# Tuning a nanobody against a helical bacterial surface

The starting design was a 121-residue nanobody that sat against the helices of AMD00_10415, a UPF0346 protein from Bacillales. All structures and binding effects described here were computed, and none was measured.

Target sequence: MNQSFYSYVQTFRGGGKNDEKSMFAEAAFHDHSFPKQSTDFHILSRYIEEKVDEEMSARVFDELWYLYELKYN

Starting nanobody: QVQLQESGGGLEQPGGSLRLSCATSGVNIKVHLMGWYRQAPGKQRELVATFFKVGYTRYADFVEGRFTISRDNAKNTVYLQMNGLRPEDTAVYYCHAFVQDLVTGEHSSYWGQGTQVTVSS

Computed backbone of the complex, before any changes:
């Protein structure tokens, strides 16, 4: 509830290259423009769609957002 | 074993409508979010819509209010009502589900085989 989406996503770092959520987390970590303090789905969703990064796909974002909501809401 | 089966594709004229359906089957599973994606020849698969829960959906910008995603939770079936069809909507439409195995607790993504939507020019 005090944890941003970015902070939650970073807990997935360190997985294998076949782990889509780990790869998303690594891409987000190296993306200096990522909205790191946001907890707003619409801000984050728009960022992902405008970024157009194959390692930060809309599908993996939606799955991570679902898990984030489940954990903190 | 989890299976997704799409239906409802076909040939339409511009401005026409189609309704896609996708049913998820399996034992000892919980089906979480479901969604629709599309892929035109030579293009990457792209999001069309995601159904998170009642009152919580999202659409790609190109949808522009023309499509509506809905879900019958009792049947684990997701629908895509497509109105105002355009030639650029021509693609194979794929159903997606994020599914939890209730025996192992593991989450996985599953895809259907796709249903063709063709809008004449």
């Amino acid at each position: 509830m005090n944890q941003s989406f970015y902070s939650y996503v970073q807990t997935f770092r360190g997985g294998g290259k076949n782990d889509e959520k780990s790869m998303f987390a690594e891409a987000a970590f190296h993306d200096h423009s990522f909205p790191k303090q946001s907890t707003d789905f619409h801000i984050l969703s728009r960022y992902i769609e405008e970024k157009v990064d194959e390692e930060m796909s809309a599908r993996v974002f939606d799955e991570l957002w679902y898990l984030y909501e489940l954990k903190y809401n | 074993q989890v299976q997704l089966q799409e239906s409802g594709g076909g040939l339409e004229q511009p401005g026409g409508s189609l309704r896609l359906s996708c049913a998820t089957s399996g034992v000892n599973i919980k089906v979480h979010l479901m969604g629709w994606y599309r892929q035109a020849p030579g293009k990457q698969r792209e999001l069309v819509a995601t159904f998170f829960k009642v009152g919580y959906t999202r659409y790609a910008d190109f949808v522009e209010g023309r499509f509506t995603i809905s879900r019958d939770n009792a049947k684990n079936t997701v629908y895509l009502q497509m109105n105002g069809l355009r030639p650029e909507d021509t693609a194979v439409y794929y159903c997606h589900a994020f599914v939890q195995d209730l025996v192992t607790g593991e989450h996985s993504s599953y895809w259907g085989q796709g249903t063709q939507v063709t809008v004449s020019s």

Residues are numbered sequentially along each chain, without an antibody numbering scheme.

In CDR1, the binder's His32 and Leu33 rested on target Tyr66. In CDR2, Phe52 and Tyr56 met the target's aromatic Phe41 and Trp65, while binder Arg58 formed salt bridges with target Glu49 and Asp62. In CDR3, His96, Phe98 and Ser109 gathered around target Glu63. The framework also took part, laying Tyr37 and Trp111 against target Arg59.

## Round 1: Y56G

The Y56G variant was predicted to bind less strongly than the starting design. Binder Tyr56 had leaned on target Phe41 and hydrogen-bonded to Trp65, whereas glycine, with no side chain, made no lasting contact. Binder Thr50 also lost hold of target Asp62, and binder Arg58 left Phe41. Uncovering the aromatic patch probably loosened this part of the interface, and the substitution was dropped.

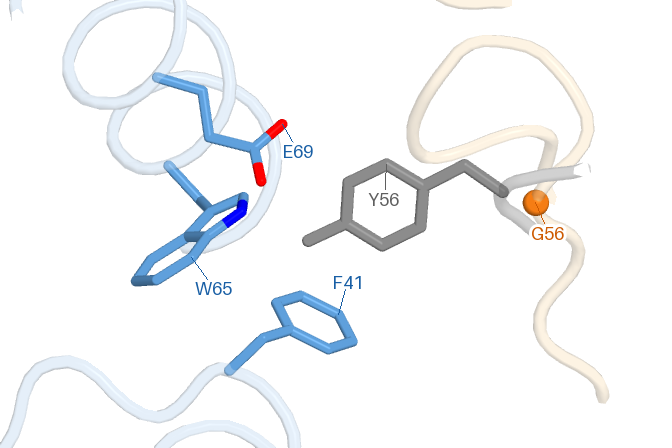
Y56G beside target Phe41, Trp65 and Glu69, with the old side chain in gray, the new residue in orange and target residues in blue. Dashes in these pictures mark polar contacts in a single prediction; a bond that most other predictions lack is treated as absent in the text.

## Round 2: F52Y/F98Y

Adding F52Y/F98Y to the starting design was expected to make binding far weaker. Binder Phe52 had nestled against target Phe41, Asp62 and Trp65, and binder Phe98 against Lys21, Glu63, Tyr66 and Leu67. The variant could not be placed reliably on the target. Tyrosine adds a hydroxyl that needs room and a polar partner, which either site may have lacked.

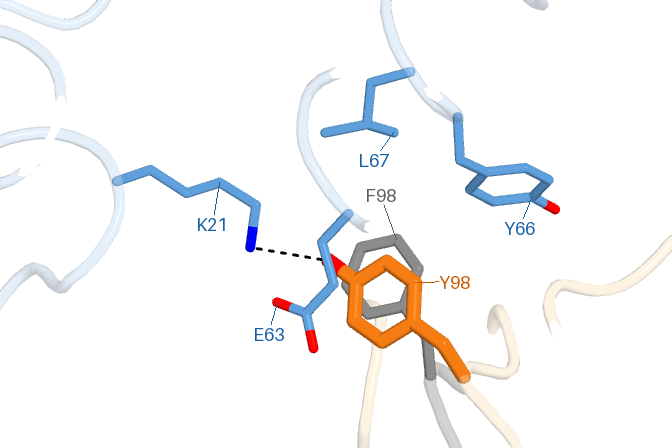
F98Y with target Lys21, Glu63, Tyr66 and Leu67.

## Round 3: L33E/Y56F

With the starting design as the baseline, L33E/Y56F sharply lowered predicted affinity. No trustworthy binding arrangement emerged. Binder Leu33 had touched target Asp62 and Tyr66, so glutamate there could have met charge repulsion. Phenylalanine at binder position 56 also lacked the hydroxyl that had bonded to target Trp65, and the two effects could not be separated.

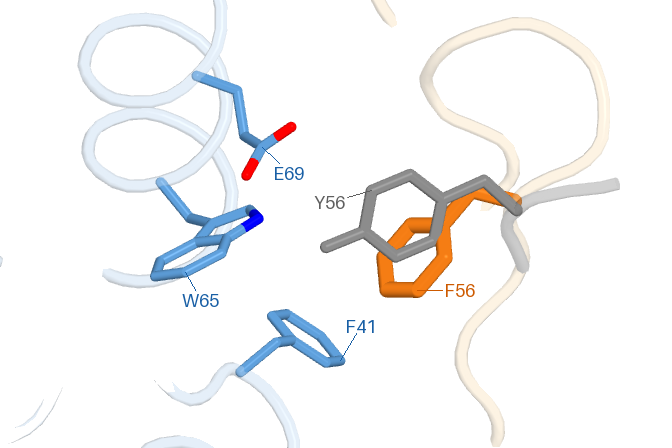
Y56F overlaid on the earlier design's pose, near target Phe41, Trp65 and Glu69.

## Round 4: F52A/F98V

In the predictions, the F52A/F98V variant seemed to bind far less strongly than the starting design. Its position on the target was uncertain. Alanine and valine are much smaller than the binder rings that had covered target Phe41 and Trp65 at one site and Tyr66 and Leu67 at the other, so lost packing was a plausible cause.

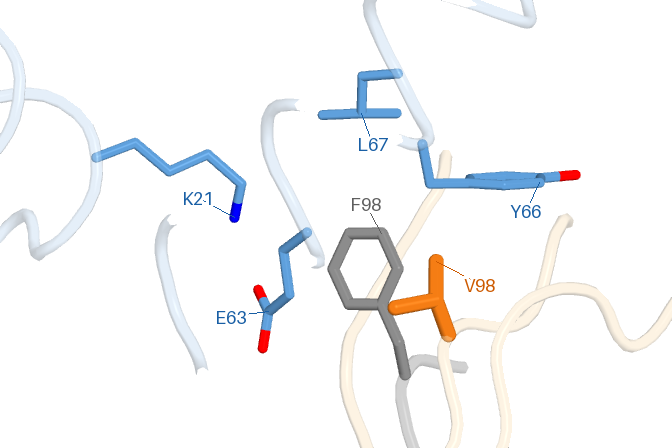
F98V among target Lys21, Glu63, Tyr66 and Leu67.

## Round 5: S109N

Introducing S109N was predicted to weaken binding relative to the starting design. Binder Ser109 had hydrogen-bonded to target Arg59 and Glu63, and asparagine kept only the Glu63 bond. Binder His96 also lost its bond to Glu63, and binder Phe98 its contact with target Tyr66. The longer amide side chain may have disturbed a closely fitted polar network.

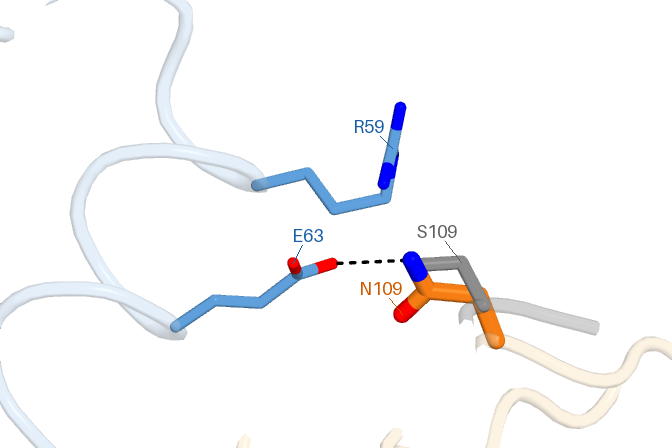
S109N next to target Arg59 and Glu63.

## Round 6: H32T/L33F

Against the starting design, H32T/L33F greatly reduced computed affinity. Binder His32 had hydrogen-bonded to target Tyr66, and both replaced residues had rested on its ring. Shortening one side chain while enlarging its neighbour may have spoiled that fit, though the modelled complex was too uncertain to show how.

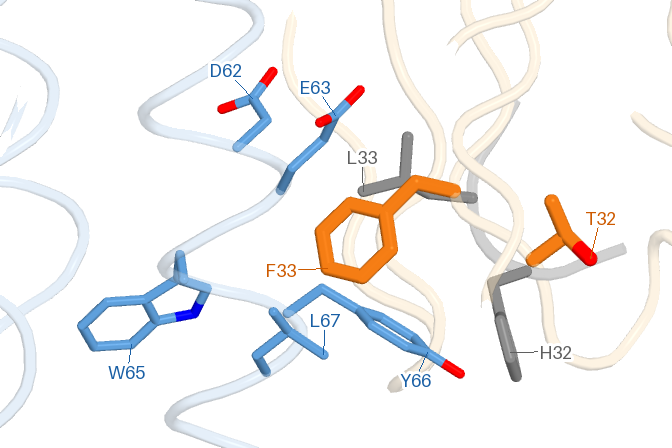
H32T/L33F overlaid on the earlier design's pose, with target Asp62, Glu63, Trp65, Tyr66 and Leu67.

## Round 7: N28I

The N28I variant was predicted to bind more strongly than the starting design. Neither asparagine nor isoleucine at this CDR1 position made a lasting contact with the target, and elsewhere binder Arg58 lost its hydrogen bond to target Ser45. The contacts therefore did not explain the gain. The variant was carried forward as the best design so far.

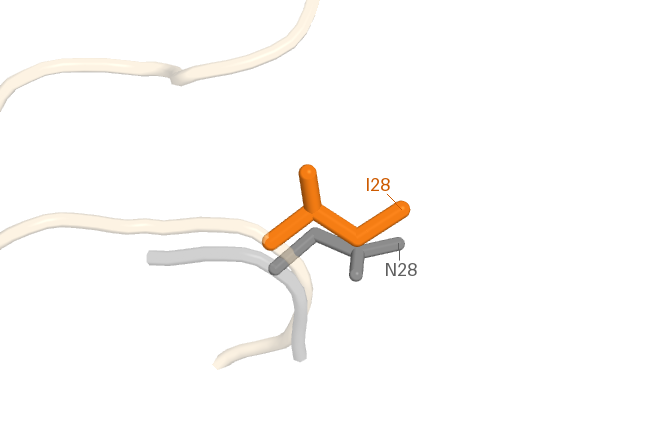
N28I, with no target residue near enough to be drawn.

## Round 8: L33F/Y56F

Adding L33F/Y56F to the best design so far was expected to make binding weaker. Binder Phe33 kept leucine's contacts with target Asp62 and Tyr66 and also reached Glu63. Binder Phe56 stayed on target Phe41 but lost Trp65.

Although binder Arg58 regained its bond to target Ser45, the binder's Thr50, Phe52 and His96 lost interactions with Asp62, Trp65 and Glu63, respectively. A bulkier residue at position 33 may have shifted the interface, but neither substitution was tested alone.

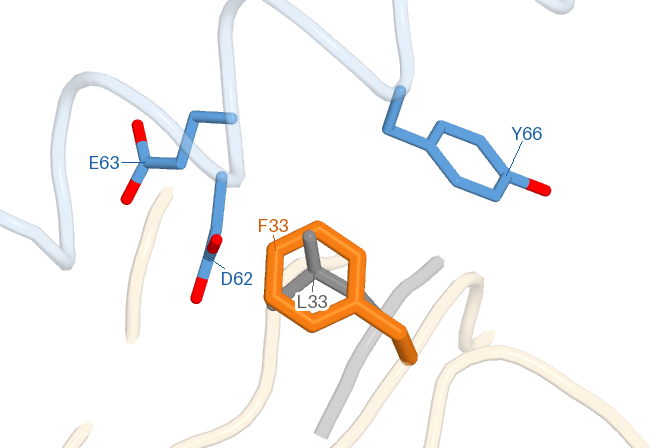
L33F against target Asp62, Glu63 and Tyr66.

## Round 9: F98R/S109E

Relative to the best design so far, F98R/S109E cut predicted affinity steeply. No dependable complex was found. Binder Phe98 had lain against target Lys21, Glu63 and Leu67, and binder Ser109 had bonded to Arg59 and Glu63. Each new charge could thus have met a like charge as well as an opposite one, and an aromatic surface was lost too.

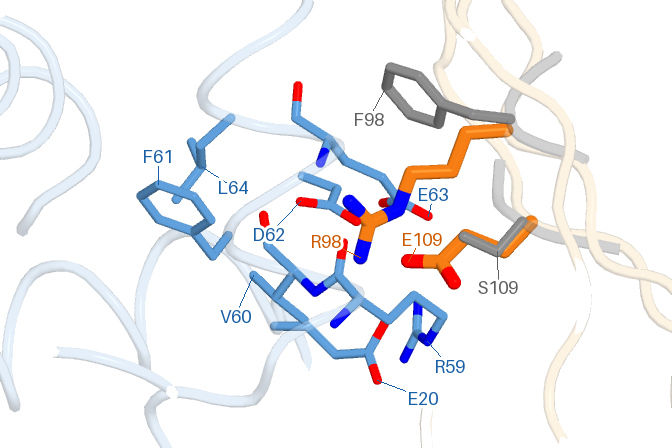
F98R/S109E overlaid on the earlier design's pose, with target Glu20 and Arg59 through Leu64.

## Round 10: Y56F/S109G

As modelled, the Y56F/S109G variant seemed to bind about as strongly as the best design so far, and it was not adopted. Binder Phe56 still lay against target Phe41 and Trp65, without tyrosine's hydrogen bond. Binder Gly109 gave up serine's bonds and only grazed target Glu63. These hydrogen bonds appeared dispensable, unless one substitution offset the other.

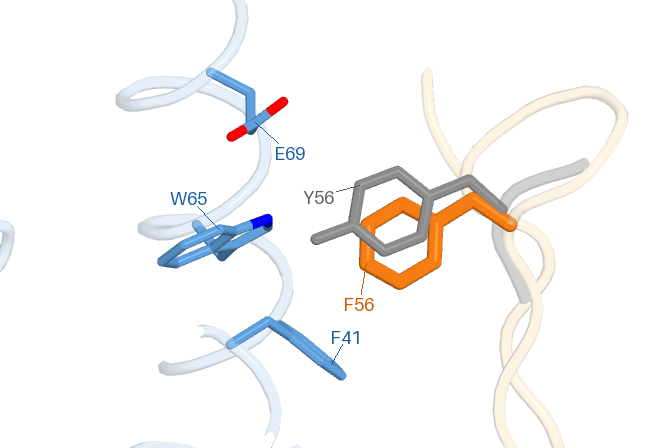
Y56F beside target Phe41, Trp65 and Glu69.

## Round 11: L33M

Putting L33M into the best design so far was predicted to make binding much weaker. Methionine kept leucine's contacts with target Asp62 and Tyr66 and added Glu63, and binder Arg58 regained its bond to target Ser45. However, binder Thr50 came away from Asp62 and binder Leu47 from target Ala58. Since methionine is also hydrophobic, leucine's shorter, branched shape probably mattered for seating the binder.

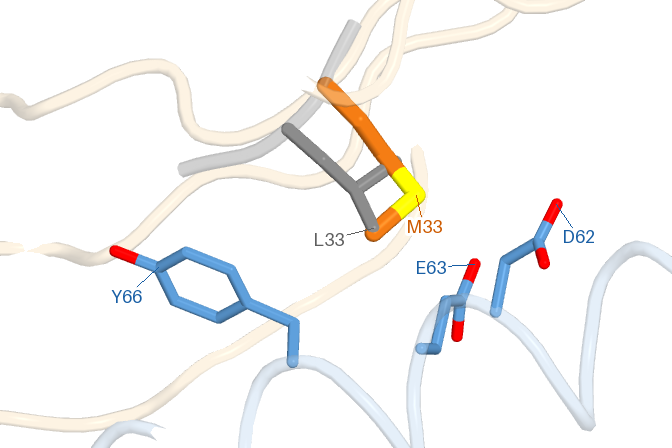
L33M with target Asp62, Glu63 and Tyr66.

## Round 12: L33R/S109Y

With the best design so far as the baseline, L33R/S109Y greatly lowered computed affinity. Arginine might look suited to the target's nearby Asp62 and Glu63, yet the variant found no convincing placement. Both new side chains were larger than those they replaced, so crowding at either site could have outweighed any attraction.

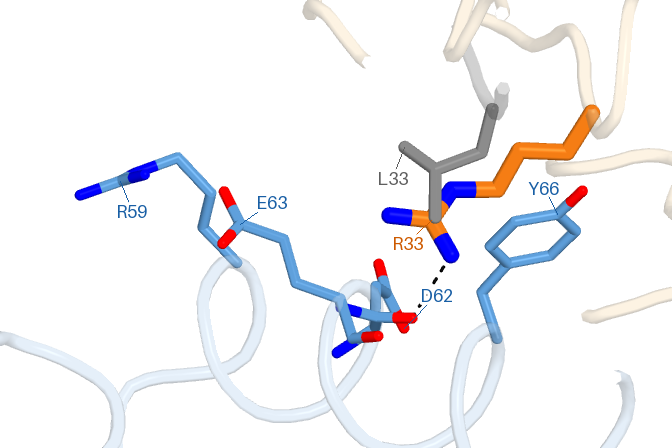
L33R near target Arg59, Asp62, Glu63 and Tyr66.

## Round 13: F52I/F98Y

The F52I/F98Y variant was predicted to bind far less strongly than the best design so far. Binder Ile52 kept phenylalanine's partners and added target Tyr66. Binder Tyr98 gained a hydrogen bond to target Lys21 but left Leu67.

Other contacts shifted as well. The binder's Lys53 and Tyr56 engaged target Glu69, with Tyr56 giving up its bond to Trp65. Binder Leu33 traded target Tyr66 for Glu63, and binder Leu47 left Ala58. The new contacts apparently did not repay the lost hydrophobic packing.

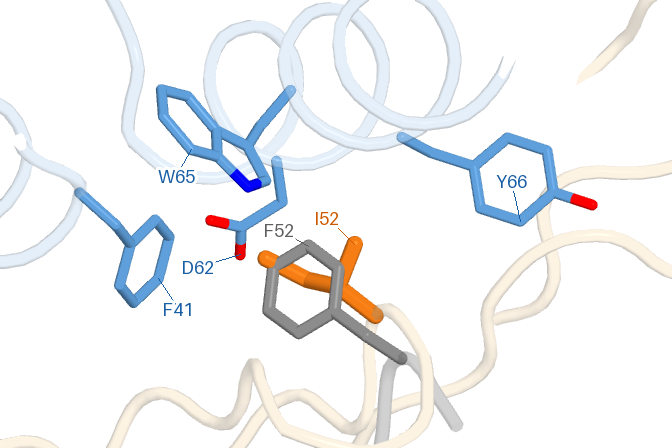
F52I among target Phe41, Asp62, Trp65 and Tyr66.

## Round 14: I28T/Y56L

Adding I28T/Y56L to the best design so far was expected to make binding tighter. Binder Thr28, like isoleucine, had no stable contact with the target. Binder Leu56 stayed against target Phe41 and let go of Trp65. Meanwhile, binder Lys53 formed a salt bridge with target Glu69, and binder Arg58 settled against Ser45.

Leucine may have preserved the useful hydrophobic contact while allowing the new charge pairing, but the gain could not be assigned to either substitution alone. Both were carried forward.

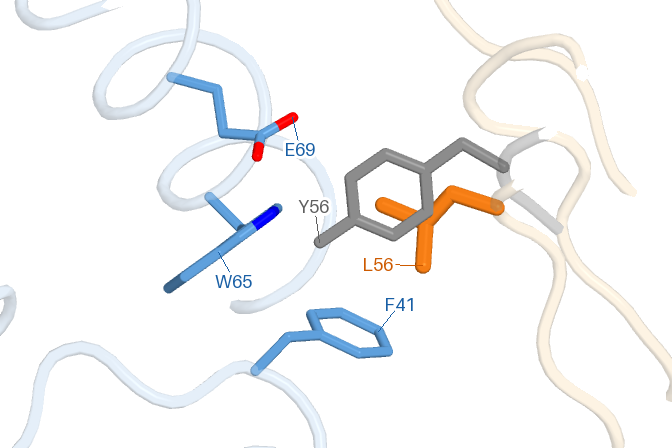
Y56L beside target Phe41, Trp65 and Glu69.

## Round 15: R58L/F98Y

Compared with the best design so far, R58L/F98Y sharply reduced predicted affinity. The binding geometry became uncertain. Binder Arg58 had paired with target Glu49 and Asp62, bonded to the backbone of Ala58, and lain along Phe41 and Ser45. Leucine could supply none of the polar interactions, although F98Y may also have contributed.

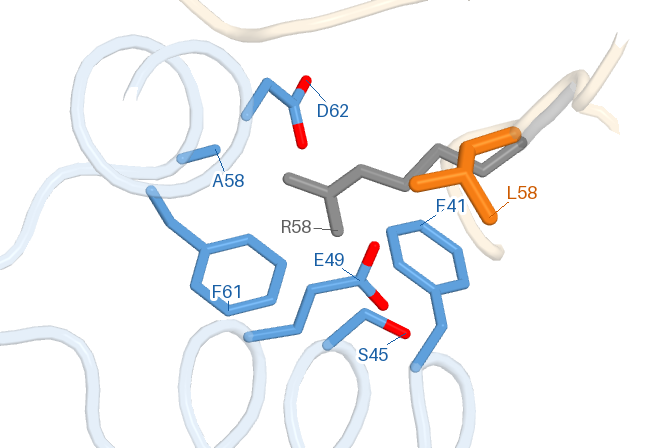
R58L overlaid on the earlier design's pose, with target Phe41, Ser45, Glu49, Ala58, Phe61 and Asp62.

## Round 16: L33G

The L33G variant was predicted to bind far less strongly than the best design so far. Glycine removed the binder side chain that had rested on target Asp62 and Tyr66, and no reliable complex remained. An empty space at the interface, a more flexible backbone, or both could have been responsible.

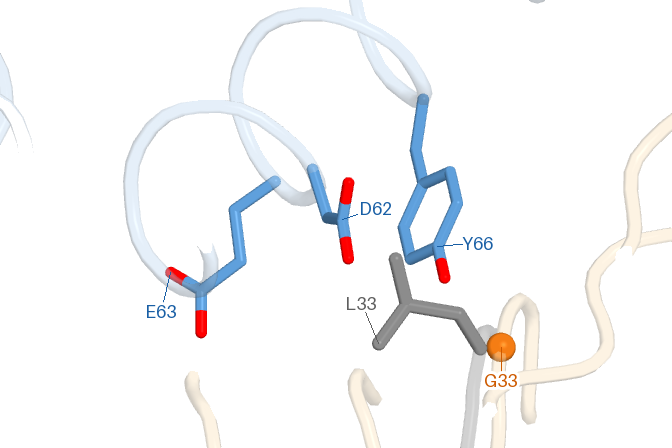
L33G facing target Asp62, Glu63 and Tyr66.

## What this target wants

The best design overall came from round 14. It differed from the start by N28T/Y56L and was predicted to bind far more strongly, with a confidently modelled interface.

Final nanobody: QVQLQESGGGLEQPGGSLRLSCATSGVTIKVHLMGWYRQAPGKQRELVATFFKVGLTRYADFVEGRFTISRDNAKNTVYLQMNGLRPEDTAVYYCHAFVQDLVTGEHSSYWGQGTQVTVSS

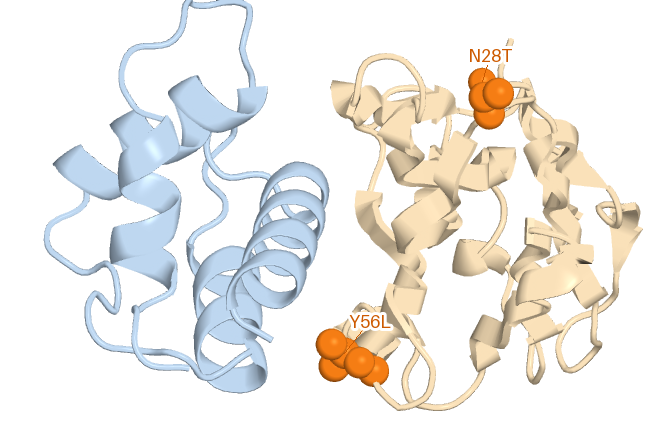
The final complex, with the target in pale blue, the binder in pale orange and the N28T/Y56L side chains as orange spheres.

The predictions favor leucine at binder position 33, against target Asp62 and Tyr66. Methionine and glycine were each very costly alone, and every pair that changed this position also fared worse. They also favor keeping binder Phe52 on target Phe41 and Trp65, Phe98 on Lys21, Glu63 and Leu67, His32 on Tyr66, and Arg58 between the acidic Glu49 and Asp62. That evidence is less direct, because these residues were changed only in pairs.

At binder position 56, the predictions favor a hydrophobic side chain that reaches target Phe41, with no apparent need for a ring or hydroxyl. Position 109 seems to suit a small residue, and Lys53 offers a positive partner for target Glu69. Both improved designs lacked asparagine at position 28, for reasons the contacts left open.

The changes to avoid are stripping side chains from the packed positions, enlarging position 109, and probably adding charges where neutral residues already fit. On this target, preserving the hydrophobic fit appeared to matter more than gaining a hydrogen bond.